The target is ribosome-binding factor A from an unclassified gammaproteobacterium.

Target sequence: MAKEFSRSRRVADLIQRELAGLIQRDIQDHDLGMVTLSTIDVSPDLKNAKVFFTCIGNTATLEQVVVRLNAHIGQFRHELSKTLILRSVPKLKFVYDYSLDRANKLTSLIDSLHIDASDTEQNPDQQD

Starting antibody Fv, numbered sequentially along each chain: VH: QVQLKQSGPGLVQPSQSLSITCTVSGFEIEMEDFHWVRQSPGKGLEWLGLIRHFGKKAYSPAFISRLSISEDNSKSQVFFKMNSLQADDTAIYFCARIDEELPGRGLVYWGQGTSVTVSS VL: DIVMTQSQKFMSTTVGDRVSITCKASQNVDNLLAWYQQKPGQSPKLLIYSASSRLTGVPDRFTGSGSGTDFTLTISNMQSEDLADYFCQQSYDDSLYTFGGGTKLEIK

Predicted structure:
């Protein structure tokens, strides 16, 4: 039996691509750091979307980042309505992705330890 | 104001099923996760399970064989059912929610609790 | 399962004292730890999330600290309304939350 592709997954992919661009271009609050979308879950009725994200280099607290991103929902939905051909744009809610955050931090730690045994010179760049 | 109101019977006979309804008011319920927790003198606070946004579920391994959580989003209700109750299931049962605008996943909203006694 | 241990089940105190309640996790939980206050006949009330962040409305005398495996809730200038049970809880495993056994504050 072949897998069926859900309409909600297709809508999630569309939103993720467009929303990532909006965040990159339209976020003027440098305290949020670099916000990266990980996944978007869209409800079967296409009315709701949970947007999972991480951030790097934020000077604001994580609570403030979550609150400030969610304050932009109206702006994001408005911009999405201009570029997506959807009957209606889902409600958005930004939620921090602790699973991806842990994976990213482990990867960065491994990179910062730099393989002194591997002859690779360590780059002094900050991890974030 | 978000309020979680619980209903259900307080006295249950051994081996019977317990059913509790948690009704949410004063807030849009769209995408929050609902948790169930019980409290007993012998075991303190025990997490029982949750229903996530869009209907996915997770149950504590200790209860998975006899616990069922479901929802009716049109009525803003979450349902808890536990089968085959024994005396050590005597406890206060709570529904609870996180506030996903907070990063810590703390249970911010709690129902008033349903005191359940398992006796003849 | 991540076991949360509050080694002191009872603590005697007086109004005005500084009280510290400890909680130890059996493995790293980062800062994904919450503290709850519970008074008789009431539901638990969230005080501290993310190990050290106070929920809106919680008095400044409540301070959470620690990360990883060792956590502390400190009540400075203890008040009579602070006499309650206190529980820690990890949310690091979002499919199996676990709670500490609780610490009851009592009058000396």

All structures and binding outcomes here are computed predictions, not measurements.

## Mutant 1: VH D33I/F54L, VL Y49H

VH Asp33 forms a salt bridge with target Lys50, VH Phe54 lies against target Asp41, Val42, Ser43 and Asn48, and VL framework residue Tyr49 hydrogen-bonds to target Glu63. With these mutations, the binder is predicted to bind far less tightly. No reliable complex emerges, so the loss cannot be traced to one site.

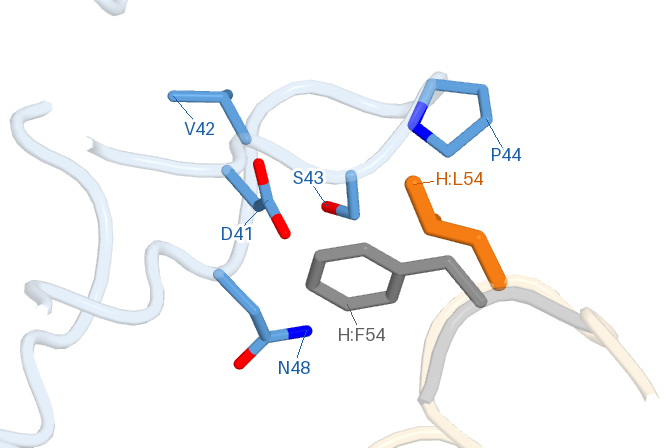
VH F54L, overlaid on the starting pose near target Asp41, Ser43 and Asn48, with the old side chain gray, the new one orange and target residues blue. Each close-up shows one of several predicted models, with close polar atoms joined by dashes; only those that persist from model to model count as bonds in the text.

## Mutant 2: VH D33Q, VL D30G

VH Asp33 pairs with target Lys50, while VL Asp30 has no stable contact. The two mutations increase predicted affinity, and this mutant becomes the current lead. Gln33 gives up the salt bridge and Gly30 only grazes target Lys105, but VL Asp94 now pairs with target Arg102, which may account for the gain.

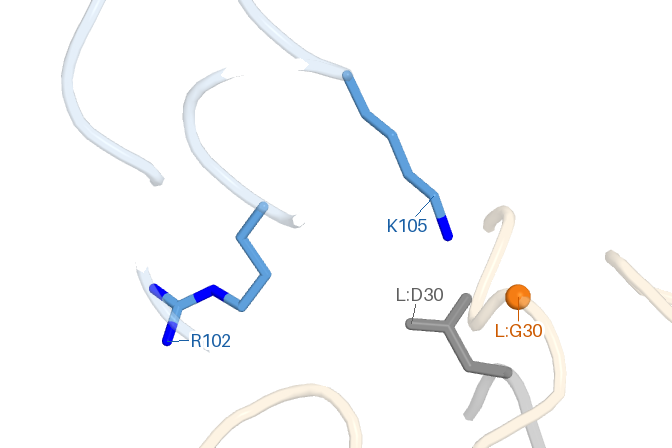
VL D30G near target Arg102 and Lys105.

## Mutant 3: VH E100D/P103I, VL L32F

In CDR-H3, Glu100 pairs with target Lys50 and Lys93, and Pro103 rests on target Leu62 and Glu63. VL Leu32 touches target Tyr98. The mutant behaves as an improved binder in the prediction and becomes the current lead.

Asp100 keeps both salt bridges and adds packing against Lys93. Ile103 extends to target Tyr96 and Tyr98 and forms a backbone hydrogen bond to Glu63, plausibly using the amide hydrogen that proline lacks. Phe32 reaches both Tyr98 and target Arg102. Any of these could contribute.

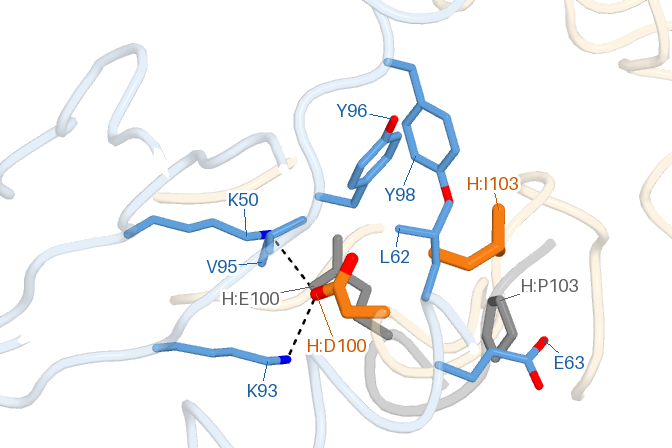
VH E100D/P103I among target Lys50, Leu62, Glu63, Lys93 and Tyr98.

## Mutant 4: VH F54Y/G104S, VL N31E

VH Phe54 covers the target's Asp41 patch, the VH Gly104 backbone hydrogen-bonds to target Tyr98, and VL Asn31 brushes target Lys105. The combination is predicted to lower affinity sharply. No dependable pose remains; the added hydroxyl at 54 or a side chain at 104 may be hard to accommodate, but neither is tested alone.

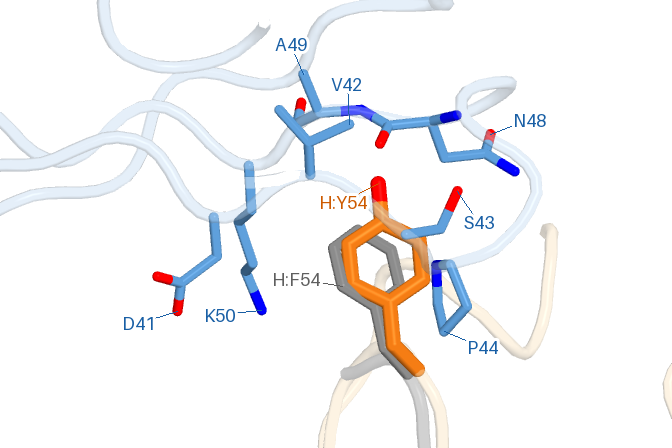
VH F54Y, overlaid on the lead's pose near target Asp41, Val42 and Asn48.

## Mutant 5: VH E30Y, VL S95N

VH Glu30 hydrogen-bonds to target Asn48, close to the like charge of target Asp45. VL Ser95 has no stable contact. These mutations would probably compromise binding. Tyr30 hardly reaches Asn48, Asn95 adds no contact, and VH Met31, His53 and Ile103 each lose some packing. Relieving the repulsion apparently does not offset these losses.

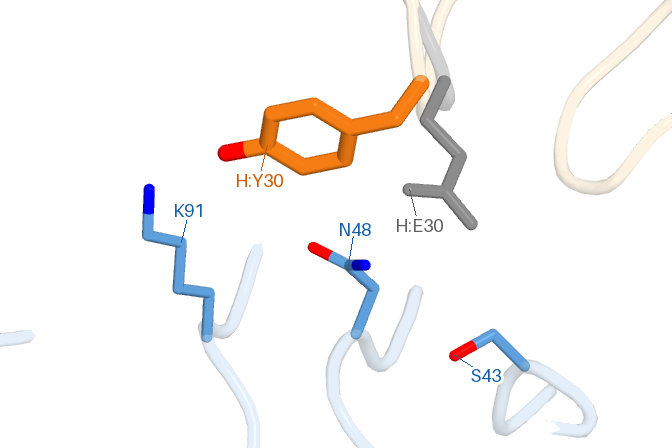
VH E30Y near target Ser43, Asn48 and Lys91.

## Mutant 6: VH E28Y

Glu28, in CDR-H1, forms a salt bridge with target Lys91. When it becomes tyrosine, predicted binding declines. The neutral ring makes only glancing contact with the lysine, and since this is the only mutation, the lost charge pair is the likely cause.

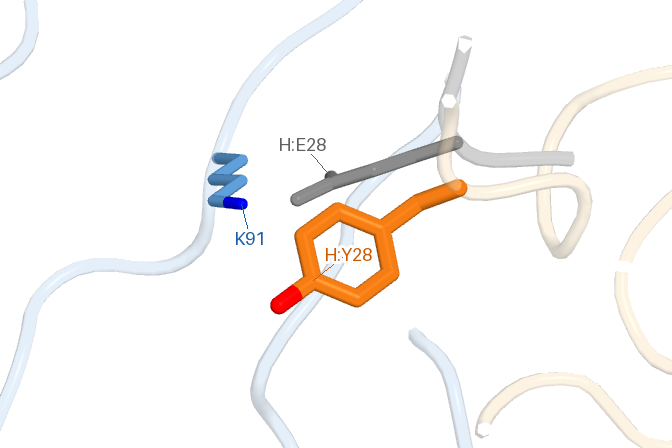
VH E28Y beside target Lys91.

## Mutant 7: VH L102Q/I103T, VL F32A

All three residues contact target Tyr98: VH Leu102 through its backbone, VH Ile103 and VL Phe32 by packing. With these mutations, modelled binding is much weaker. Thr103 and Ala32 have no lasting contacts, and Gln102 merely skims target Glu63. Smaller or more polar side chains probably leave this helical surface uncovered.

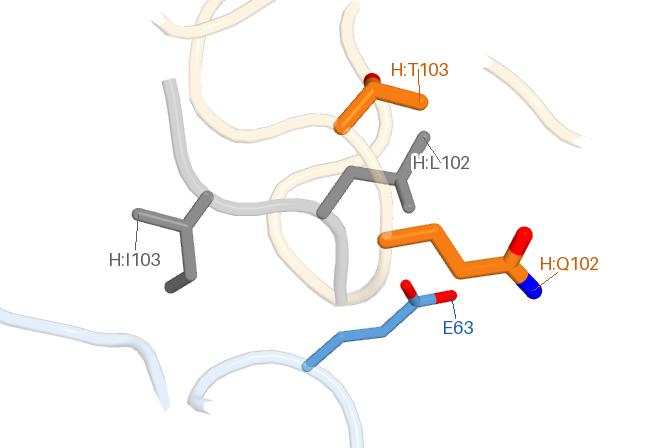
VH L102Q/I103T near target Glu63, with the lead overlaid on the mutant's pose.

## Mutant 8: VH M31F

Met31 lies against target Asn48, Lys50, Lys91 and Lys93, and its backbone hydrogen-bonds to Lys50. The mutation decreases predicted affinity. Phe31 keeps these contacts and adds target Ala49 and Leu92, while VH Glu30 trades its bond to Asn48 for a salt bridge with Lys91. Flexible methionine may fit these strands better than a rigid ring, though the contacts alone do not explain the decline.

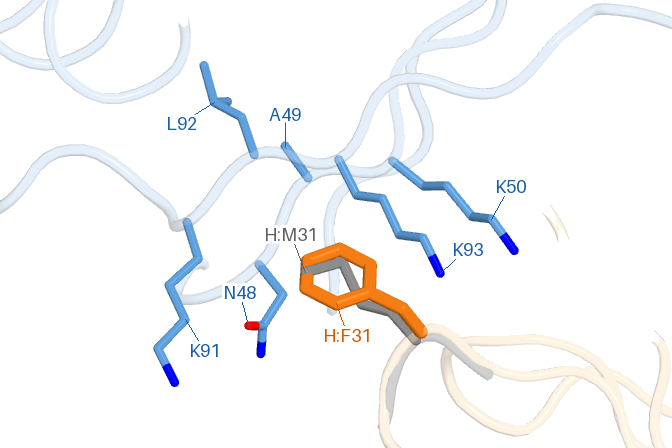
VH M31F against target Asn48 to Lys50 and Lys91 to Lys93.

## Mutant 9: VH Q33E

Gln33, in CDR-H1, makes no stable target contact. The mutant is modelled as an improved binder and becomes the current lead. Glu33 makes no stable contact either, so direct interactions do not explain the gain. Longer-range attraction to the target's lysines is possible, although mutant 2 improved while losing an acid here.

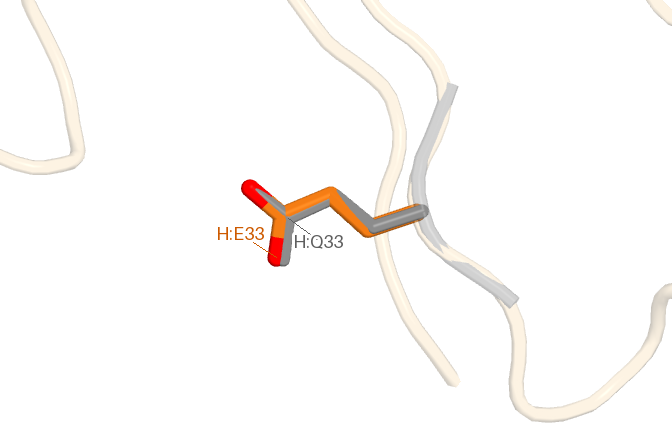
VH Q33E, with no target residue close enough to be drawn.

## Mutant 10: VH M31F/I103G/V108I

Met31 sits on the target's strands, Ile103 spans target Leu62, Glu63, Tyr96 and Tyr98, and Val108 has no stable contact. The mutant is predicted to be strongly affinity-lowering. Phe31 packs as in mutant 8, Ile108 gains nothing, and Gly103 retains only a faint contact with Tyr98. Losing the isoleucine probably compounds the cost of M31F.

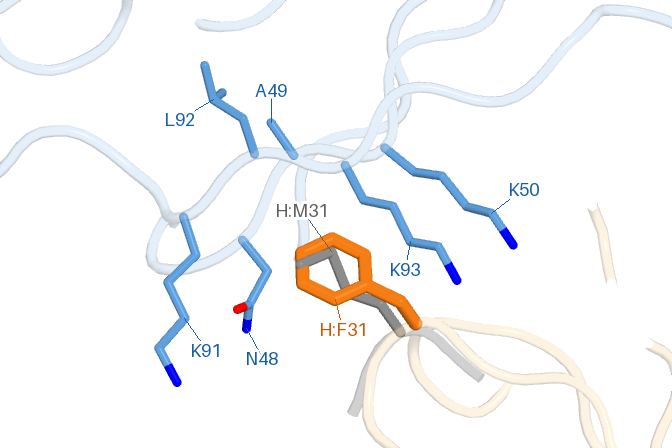
VH M31F beside target Asn48, Lys50, Lys91 and Lys93.

## Mutant 11: VH D100G

Asp100 forms salt bridges with target Lys50 and Lys93 and also touches target Val95. Glycine here is expected to compromise binding severely. Both bridges disappear, leaving marginal contact with target Val66 and Val95. This single mutation suggests that an acid serving both lysines is a major anchor, though glycine may also loosen the loop.

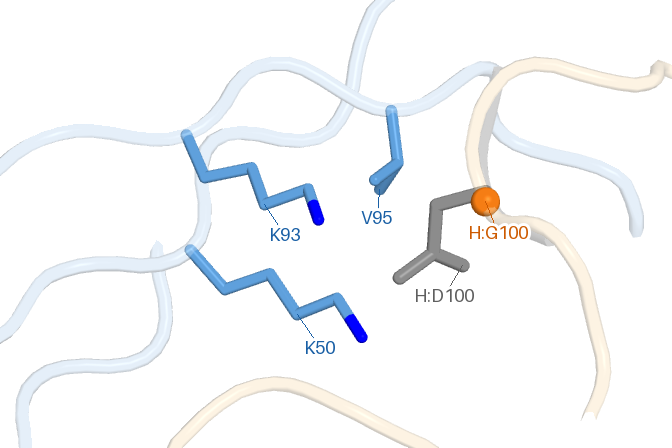
VH D100G near target Lys50, Lys93 and Val95.

## Mutant 12: VH E30D, VL F32N/Y49W

VH Glu30 bonds to target Asn48, VL Phe32 lies against target Tyr98 and Arg102, and VL Tyr49 bonds to target Glu63. The predicted outcome is a decline in binding. Asp30 keeps its bond, but Asn32 scarcely reaches Arg102 and Trp49 packs without hydrogen-bonding. VH Ile103 and Gly104 also lose their backbone bonds, suggesting that the VL residues help seat CDR-H3.

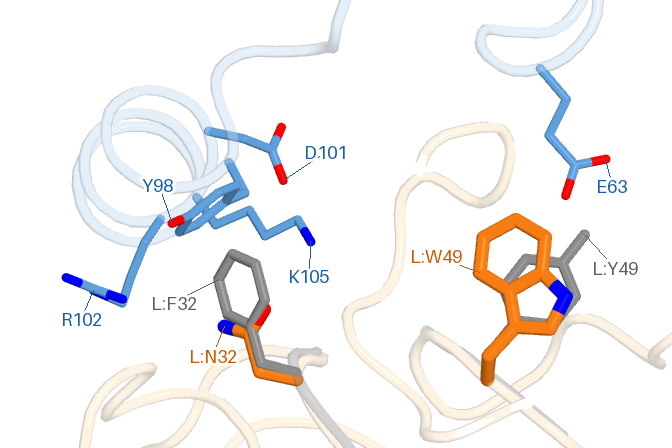
VL F32N/Y49W near target Glu63, Tyr98 and Arg102.

## Mutant 13: VH E32K/L102I, VL G30S

VH Glu32 pairs with target Lys93. VH Leu102 lightly touches target Glu63 and Tyr98, and VL Gly30 grazes target Lys105. With these mutations, the binder is predicted to bind far less tightly. Ile102 gains a backbone bond to Tyr98 and Ser30 has no stable contact. Lys32 now faces Lys93, which also loses its bridge to VH Asp100, making charge repulsion the likeliest cause.

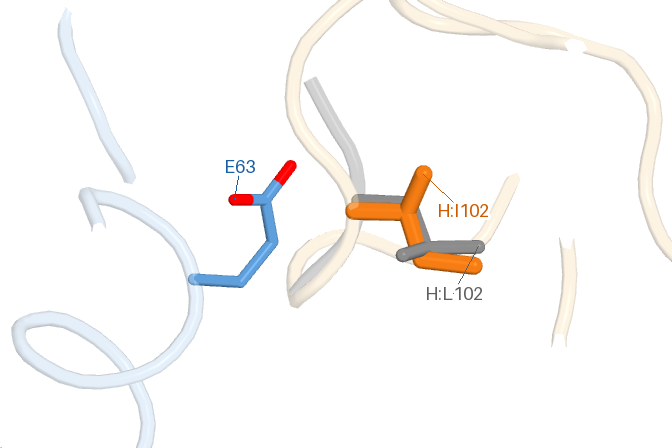
VH L102I near target Glu63.

## Mutant 14: VH K56Y/I103L, VL Y49A

VH Lys56 forms a salt bridge with target Asp41, while VH Ile103 and VL Tyr49 both engage target Glu63. The mutations greatly decrease computed affinity. Tyr56 and Ala49 lose their contacts. Leu103 still touches target Leu62 and Glu63 but loses the backbone bond and target Tyr96 and Tyr98, hinting that shape matters here as well as hydrophobicity.

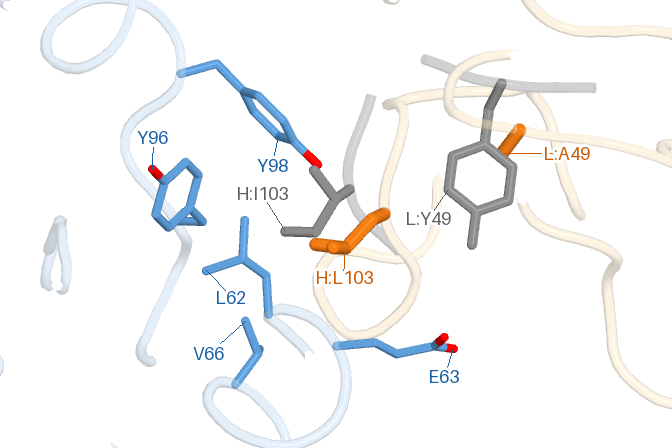
VH I103L and VL Y49A near target Leu62, Glu63, Tyr96 and Tyr98.

## Mutant 15: VH E32K/E101R, VL Y49V

VH Glu32 pairs with target Lys93, VH Glu101 rests on target Val66 and Val67, and VL Tyr49 bonds to target Glu63. In the prediction, the mutant is a severely compromised binder. Lys32 again confronts Lys93, Arg101 only brushes Glu63 and Val66, and Val49 makes no stable contact. Repulsion and lost packing probably both contribute.

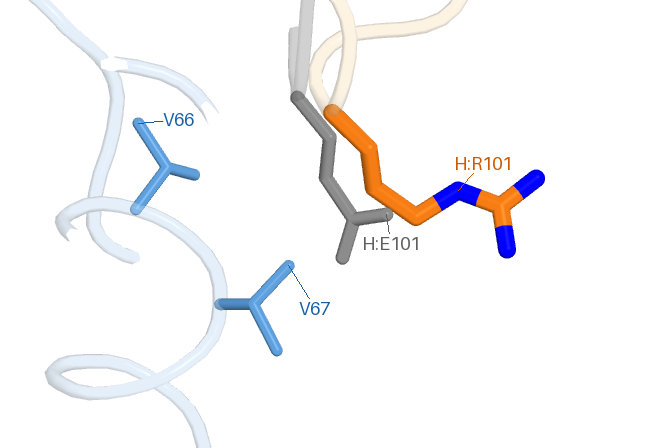
VH E101R near target Val66 and Val67.

## Mutant 16: VH E30L/M31E/D100F

Glu30 bonds to target Asn48, Met31 lies on the target's strands, and Asp100 pairs with target Lys50 and Lys93. The combination is predicted to lower affinity drastically. No credible complex is obtained. Removing Asp100 was already costly in mutant 11, and burying a charge at 31 may add to the damage.

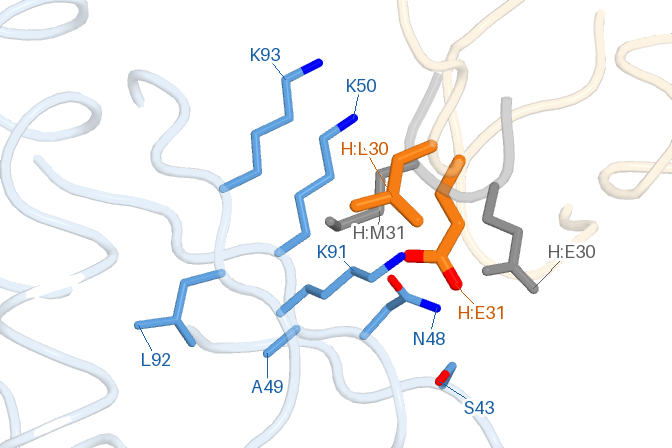
VH E30L/M31E, overlaid on the lead's pose near target Asn48, Lys50, Lys91 and Lys93.

## Final design

Mutant 9 is the best design overall, with a confidently modelled interface and far better predicted binding than the start. It carries VH D33E/E100D/P103I and VL D30G/L32F.

Final sequence: VH: QVQLKQSGPGLVQPSQSLSITCTVSGFEIEMEEFHWVRQSPGKGLEWLGLIRHFGKKAYSPAFISRLSISEDNSKSQVFFKMNSLQADDTAIYFCARIDDELIGRGLVYWGQGTSVTVSS VL: DIVMTQSQKFMSTTVGDRVSITCKASQNVGNFLAWYQQKPGQSPKLLIYSASSRLTGVPDRFTGSGSGTDFTLTISNMQSEDLADYFCQQSYDDSLYTFGGGTKLEIK

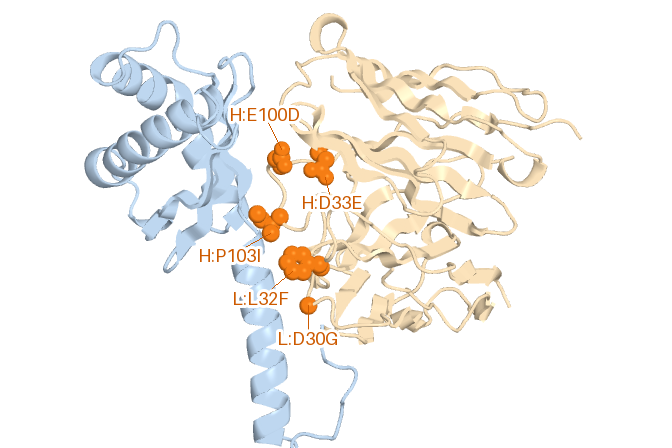
The final complex, with the target pale blue, the binder pale orange and side chains that differ from the start as orange spheres.

## What the predictions favor

On the target's strands, the predictions favor acids facing the lysines: VH Glu28 for Lys91, VH Glu32 for Lys93, and VH Asp100 for Lys50 and Lys93. Methionine is preferred to phenylalanine at VH 31, and glutamate to glutamine at VH 33. Single mutations support the choices at 28, 31, 33 and 100; the rest are inferred from combined mutations and modelled contacts. VH Glu30 bonds to target Asn48, while VH His53, Phe54 and Lys56 supply hydrogen bonding, aromatic packing and a positive charge around target Asp41.

Along the target's helices, the favored arrangement has branched, hydrophobic VH Ile103 between target Leu62 and Tyr98, with VH Gly104 bonding through its backbone. Aromatic VL Phe32 covers target Tyr98 and Arg102, VL Tyr49 hydrogen-bonds to target Glu63, and acidic VL Asp94 pairs with Arg102.

The predictions argue against placing positive charge beside target Lys93, removing the acids that pair with the lysines, shrinking the side chains around target Tyr98, or adding bulk merely to gain contacts.